User: The target is the HNS binding protein from an unclassified Studiervirinae virus, possibly a single domain of it.

Target sequence: MSHPKHMTHKFNVSFDLKTVVPLEGAEAALQKIVAHHKENVENKVPVTKQTVFAGLVAEAYETKGIEAAVVELMRFNLREMLKDELSSLFHNTEIKTMSPVTIKVVRD

Starting nanobody, numbered sequentially: EVQLVESGGGLVQAGGSLRLSCVASGITIEGQMLAWYRQPPGNERDWVATIYNDLTRYADSVKGRFTVSRDNAKNTLYLQMNSLEPEDTATYYCWDFDAKIWGQGTLVTVSS

This is the structural model for those sequences.
């Protein structure tokens, strides 16, 4: 059997984050998202990642309350922010692929 | 080589039920914003349902009849379709908003 010409390894990277969100600001942001979603529906705006997300958050706020909506808003924002920051890892490194970023809610 | 592969389509009488599956390979679906679309014969693809984490949304035309879900352990997205109507006849596609990939589609035909 021939000796391999390179070594390949897979790593799992995980860490915990704690966030603190002021409720008054969060509620104001959510109400803007709800209003924007209603406008998107009324104007028949095409379904995109952004309009879908706005709709998902708006529905969560209206049916499950502020905490559920804030959690999903934060999960999405963290995922997008981490994807942006981690994208530079592929430039001039041995890192060739990366799975999608997974954000899990953990209980205190 | 990321793929989404739909299955479960077929011919069903009006009022019947079908469960569609979309198995992902080369990508983990947990945490992804996933959707079902459908393309009726001779028409554009229409959004049907979206799932993101524990959140779901449905097009008005399918609310109460269709349920989107997923099994992260099986890396599979599902669409349970109940009370099918002839207007539900279409090729159904799964879509990943984050990876920007489509499946190949599975044909559902609902006869009157």
């Amino acid at each position: 059997m021939s000796h391999p010409k390179h070594m390949t390894h897979k790593f799992n990277v995980s860490f915990d984050l704690k966030t603190v969100v002021p409720l008054e600001g969060a509620e104001a942001a959510l109400q803007k998202i709800v209003a924007h979603h209603k406008e998107n529906v009324e104007n028949k705006v095409p379904v995109t990642k952004q309009t879908v997300f706005a709709g998902l958050v708006a529905e969560a706020y209206e049916t499950k309350g502020i905490e559920a909506a804030v959690v999903e808003l934060m999960r999405f924002n963290l995922r997008e922010m981490l994807k942006d920051e981690l994208s530079s890892l592929f430039h001039n490194t041995e890192i060739k692929t990366m799975s999608p970023v997974t954000i899990k809610v953990v209980r205190d | 080589e990321v793929q989404l592969v739909e299955s479960g389509g077929g011919l069903v009488q009006a009022g019947g039920s079908l469960r569609l599956s979309c198995v992902a390979s080369g990508i983990t679906i947990e945490g992804q914003m996933l959707a079902w679309y459908r393309q009726p014969p001779g028409n554009e693809r229409d959004w049907v349902a979206t799932i993101y984490n524990d959140l779901t949304r449905y097009a008005d035309s399918v609310k109460g009849r269709f349920t989107v879900s997923r099994d992260n352990a099986k890396n599979t997205l599902y669409l349970q379709m109940n009370s099918l109507e002839p207007e539900d006849t279409a090729t159904y596609y799964c879509w990943d908003f984050d990876a920007k990939i489509w499946g190949q589609g599975t044909l559902v035909t609902v006869s009157s």

Advisor: Every structure here, and every gain, loss or tie, is computed rather than measured.

User: What does Y52S+L55K+F97L do to the nanobody?

Advisor: It comes out behind the starting design in the prediction. Originally, the binder's Tyr52 and Leu55 in CDR2 both rest on target Leu56, while Phe97 in CDR3 covers the target's Val47, Thr48, Lys49 and Val52. The variant cannot be placed reliably. Lost nonpolar surface may explain this, but no single change can be blamed.

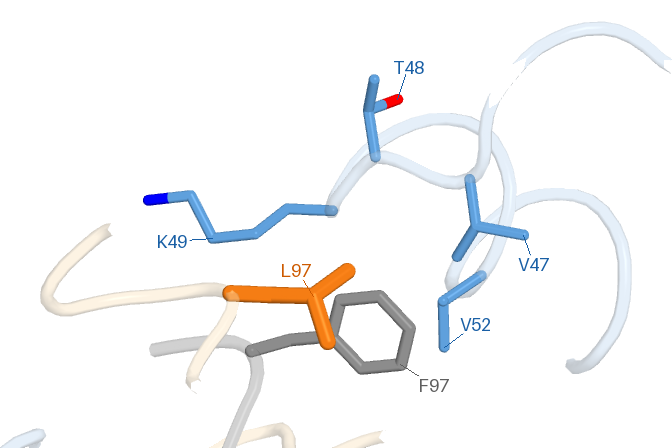
F97L near target Val47, Thr48, Lys49 and Val52; close-ups show old side chains gray, new ones orange and target residues blue. Here and below, any dashes link polar atoms that lie close in one sampled model; the text goes by what most predictions agree on, which may be fewer bonds.

User: And Y52I+T56N+F97Y?

Advisor: The prediction is about level, so the starting design remains the incumbent. Ile52 only grazes the target, Tyr97 keeps hold of target Lys49 and Val52, and binder position 56 stays peripheral. A new salt bridge from binder Asp54 to target Arg75 may offset the thinner packing.

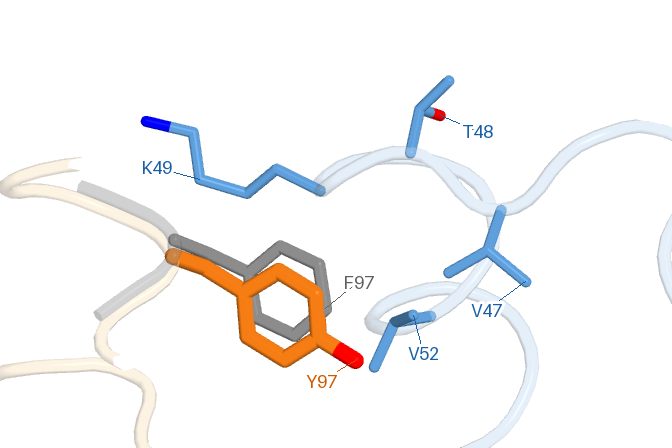
F97Y beside target Val47, Thr48, Lys49 and Val52.

User: What about G31Q, in CDR1?

Advisor: It makes no real predicted difference and is not kept. Gln31 retains glycine's backbone hydrogen bond to target Arg79 and reaches the target's Thr102 and Ile103, bonding to the latter's backbone. These extra contacts bring no evident benefit here.

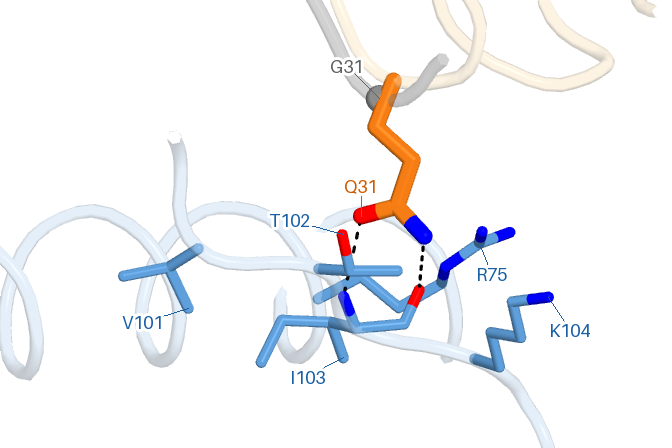
G31Q with target Arg75 and Val101 through Lys104.

User: How does G31D+N53D+R57Y fare?

Advisor: It is a predicted gain and becomes the incumbent. Asp31 adds a hydrogen bond to target Thr102. In CDR2, Asp53 trades asparagine's hydrogen bonds with target Glu72 and Arg75 for a salt bridge to Arg75. Tyr57 gives up arginine's salt bridge to target Glu59, but still covers the target's Gly55 and Leu56 and bonds to its His37. This trial cannot apportion the credit.

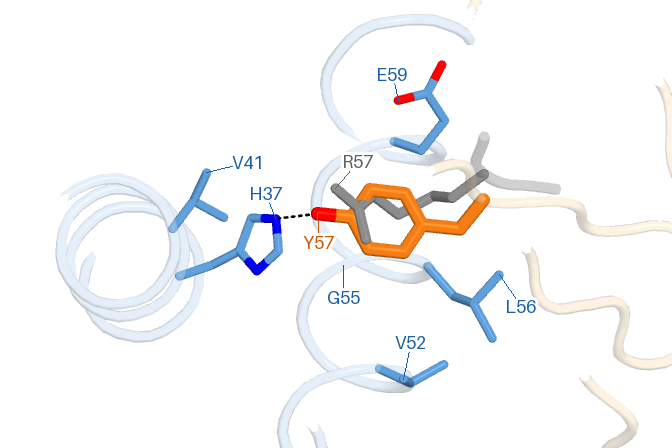
R57Y among target His37, Gly55, Leu56 and Glu59.

User: What happens with L55N?

Advisor: It scores below the incumbent. Leu55 lay against target Leu56 and Glu72; asparagine keeps only Leu56, and the binder's Tyr57 loses target His37. The polar side chain seems to give up packing without finding a hydrogen bond in return.

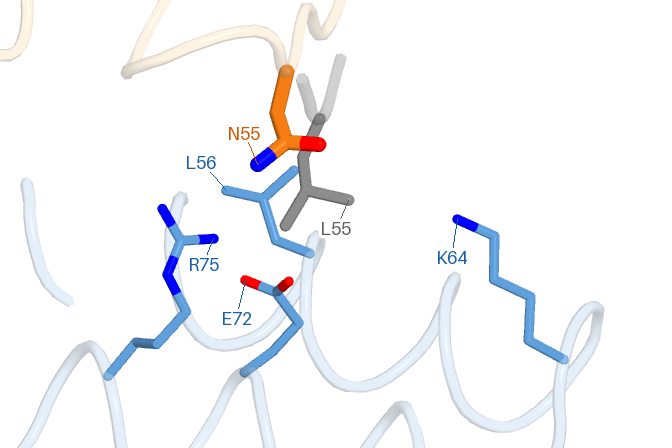
L55N near target Leu56, Lys64, Glu72 and Arg75.

User: And Y52H?

Advisor: That is a predicted loss. In the incumbent, Tyr52 leans on target Arg79, whereas histidine hydrogen-bonds to the target's Glu72, Arg75 and Arg79. However, binder Asp53 now sits near Glu72, and repulsion between these acids may outweigh the new bonds.

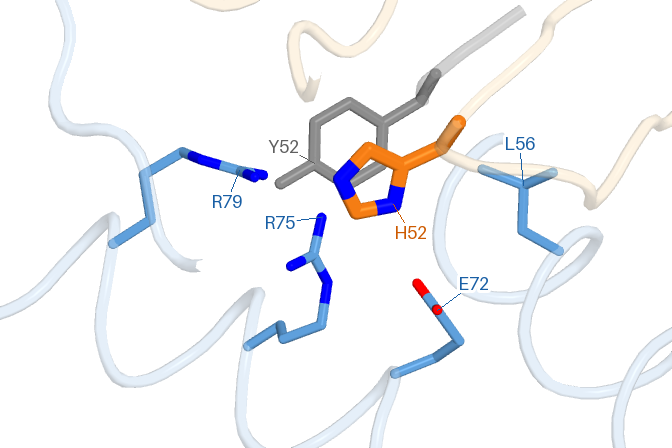
Y52H with target Leu56, Glu72, Arg75 and Arg79.

User: What does D31L+Y52Q+D98W give?

Advisor: It falls behind in the prediction. Leu31 touches target Thr102 and Lys104 but loses aspartate's hydrogen bonds, while Gln52 bonds to target Glu72. In CDR3, Trp98 lies against target Lys49 and Arg79, where aspartate made salt bridges. Losing those charge pairs is a plausible cost, though it is not isolated.

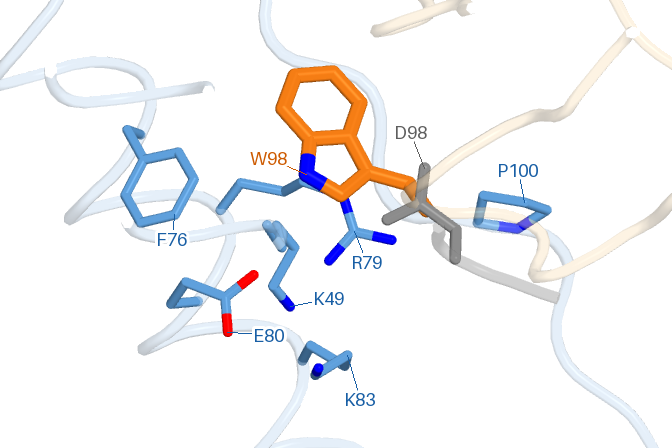
D98W amid target Lys49, Phe76, Arg79 and Lys83.

User: What about D98A alone?

Advisor: The predicted loss is large, and no dependable binding pose emerges. Alanine cannot pair with the target's Lys49 and Arg79, which suggests that Asp98 anchors the binder to this basic patch despite the nearby target Glu80.

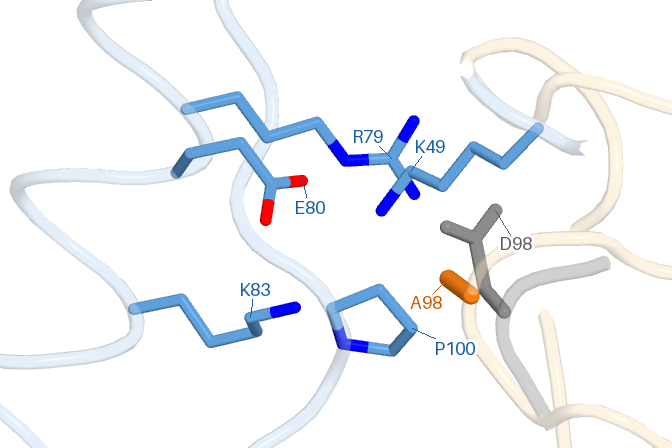
D98A near target Lys49, Arg79, Glu80 and Lys83.

User: What if D31G restores the glycine?

Advisor: It roughly ties in the prediction, and the incumbent keeps Asp31. The hydrogen bond to target Thr102 disappears, but the backbone bond to target Arg79 survives. Asp31 therefore probably contributed little to the earlier gain.

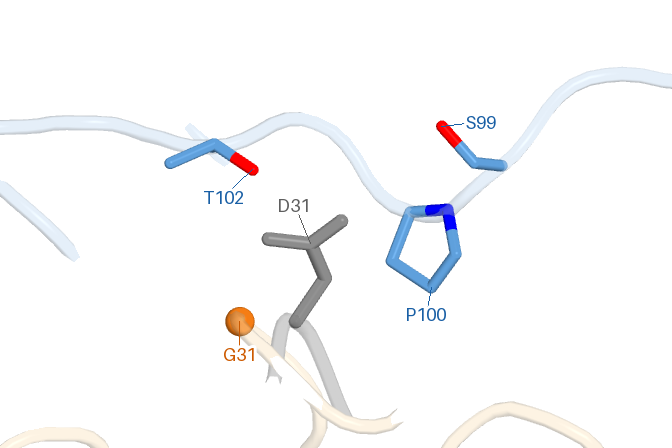
D31G beside target Ser99, Pro100 and Thr102.

User: How about Y57L?

Advisor: It comes out ahead in the prediction and is carried forward. Leucine loses target His37 but stays on the target's helix at Gly55 and Leu56. A compact nonpolar side chain may fit that surface better, although no new contact accounts for the gain.

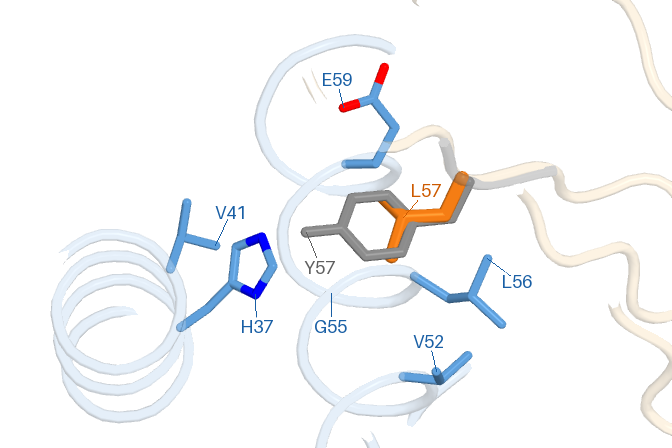
Y57L with target His37, Gly55, Leu56 and Glu59.

User: And Y52H+T56D+F97V?

Advisor: This scores far below the incumbent, with no trustworthy placement on the target. It replaces Tyr52, which lay on target Leu56 and Arg79, puts an acid at binder position 56 near target Glu59, and shrinks the side chain covering target Lys49 and Val52. Any of these could contribute.

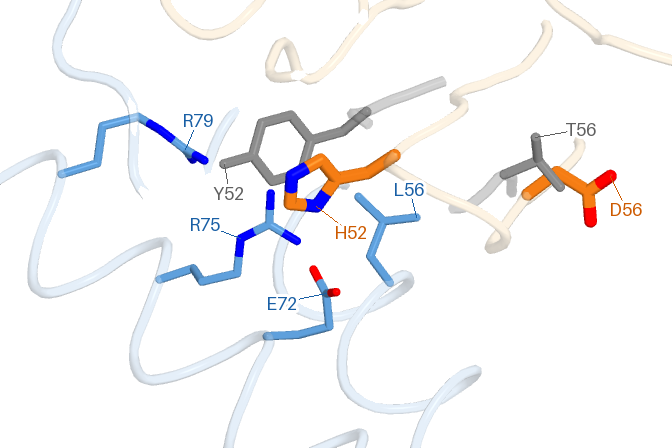
Y52H and T56D near target Leu56, Glu72, Arg75 and Arg79.

User: What does L55F do?

Advisor: It brings a predicted loss. Phenylalanine keeps contact with target Glu72 and reaches the target's Ala60 and Lys64, but leaves its Leu56. The larger ring may sit less comfortably than leucine in this partly charged site.

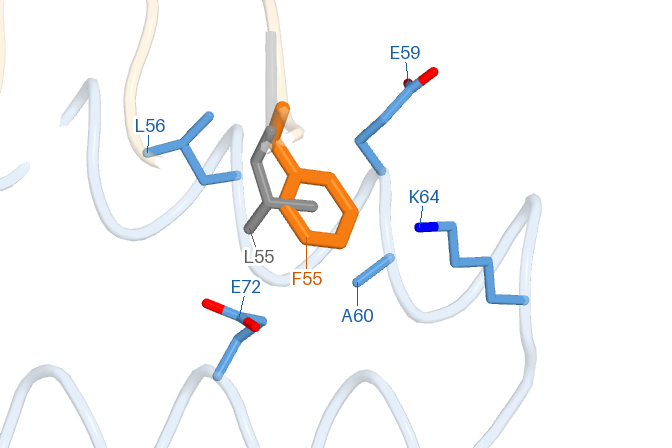
L55F among target Leu56, Ala60, Lys64 and Glu72.

User: What about T50L+L55W+D98E?

Advisor: It lands far behind in the prediction, and its pose is too uncertain to read. In the incumbent, Thr50 in CDR2 touches target Val52, Leu55 meets target Leu56 and Glu72, and Asp98 makes its salt bridges. Each replacement is larger, so crowding is possible, even though Glu98 preserves the charge.

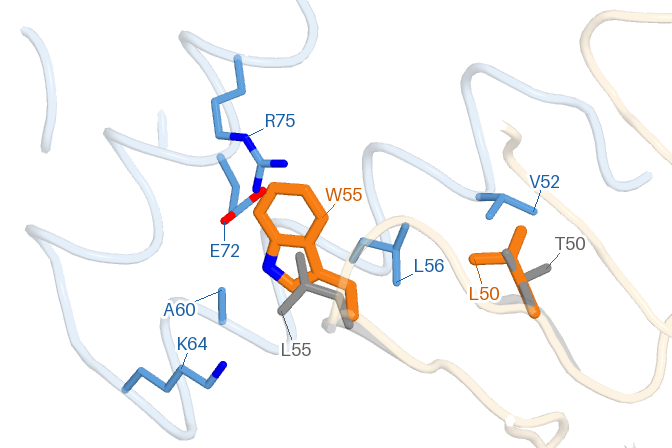
L55W and T50L, laid onto the earlier design's pose, near target Val52, Leu56, Lys64 and Glu72.

User: How does D31Q+Y52H+L55N turn out?

Advisor: It scores above the incumbent and replaces it. Gln31 hydrogen-bonds to target Arg79 and, beyond aspartate's reach, to the backbone of target Val101 and Ile103. His52 keeps target Leu56, adds Phe76, and bonds to Glu72 and Arg79. Asn55 exchanges leucine's packing for hydrogen bonds to target Lys64 and Glu72.

Y52H and L55N were each predicted losses alone, and Gln31 was neutral earlier. They may work together as a polar network, though the intervening switch to Leu57 could also matter.

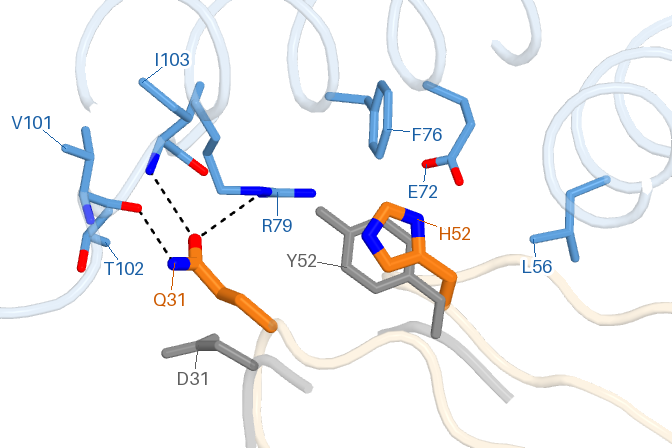
D31Q and Y52H with target Glu72, Phe76, Arg79, Val101 and Ile103.

User: And Q31E+N55S+L57Y?

Advisor: The result is a large predicted loss. Glu31 loses glutamine's hydrogen bonds and only skims the target, perhaps because a carboxylate cannot donate to backbone carbonyls. Ser55 holds target Glu72 but not Lys64, and binder His52 loses its bond to Glu72. Tyr57 regains target His37, yet it was already less favored than leucine. The cost may be shared.

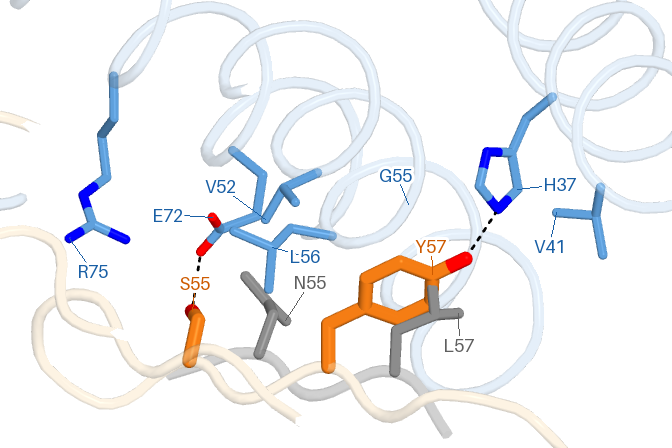
L57Y and N55S near target His37, Gly55, Leu56 and Glu72.

User: What happens with F97D?

Advisor: It comes out behind in the prediction. Aspartate forms a salt bridge with target Lys49 but abandons the target's Thr48 and Val52. An exposed charge pair apparently does not make up for the ring's broad packing.

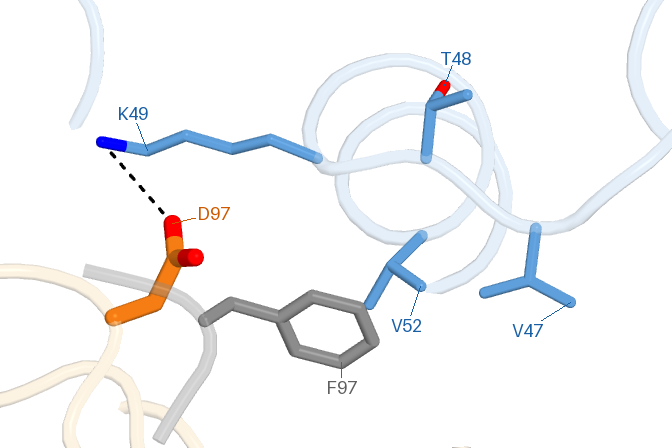
F97D beside target Val47, Thr48, Lys49 and Val52.

User: And D53N?

Advisor: It is a predicted gain and is kept. Asp53 made salt bridges to target Arg75 and Arg79, but sat against the like-charged target Glu72. Neutral asparagine hydrogen-bonds to both Glu72 and Arg75, so relief from repulsion probably outweighs the lost bridges.

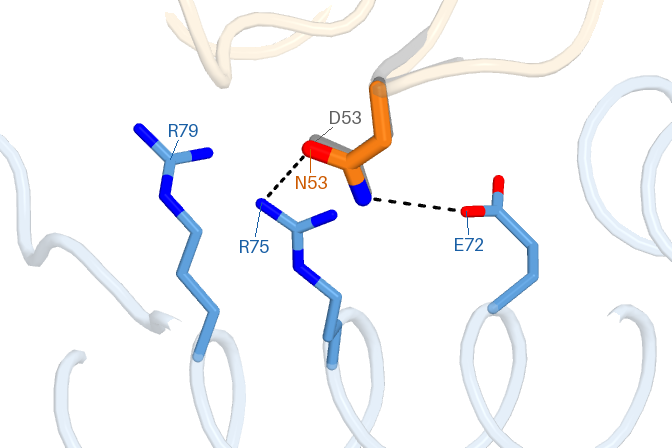
D53N with target Glu72, Arg75 and Arg79.

User: Which design is best overall?

Advisor: The one just reached, which differs from the start by G31Q+Y52H+L55N+R57L. It scores far above the starting design, and its predicted interface is confident.

Final sequence: EVQLVESGGGLVQAGGSLRLSCVASGITIEQQMLAWYRQPPGNERDWVATIHNDNTLYADSVKGRFTVSRDNAKNTLYLQMNSLEPEDTATYYCWDFDAKIWGQGTLVTVSS

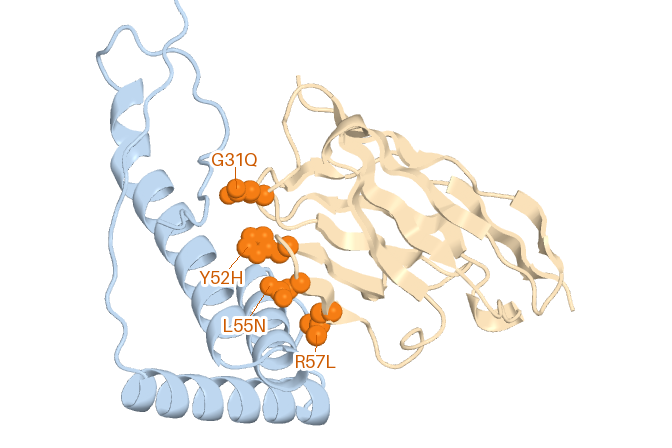
The final complex, with the target pale blue, the binder pale orange and side chains that differ from the start as orange spheres.

User: What does this target want from a binder?

Advisor: The predictions favor an acid at binder position 98, specifically aspartate, facing the target's Lys49, Arg79 and Lys83. Beside it, they favor an aromatic ring at 97 over target Lys49 and Val52, and in CDR2 a leucine at 57 on target Gly55 and Leu56. The binder's Met33 and framework Trp47 add nonpolar contact, though neither was varied.

Around the target's Lys64, Glu72 and Arg75, where charges are mixed, they favor neutral hydrogen-bonding side chains: binder His52, Asn53 and Asn55. His52 and Asn55 come out ahead only in a combination that includes Gln31, which reaches the target loop around Ile103.

The predictions argue against removing Asp98, trading Phe97 for an acid, putting a bulky ring at binder position 55, or placing a negative charge beside target Glu72. They also warn against judging a change by its added contacts, since its worth appears to depend on its neighbors.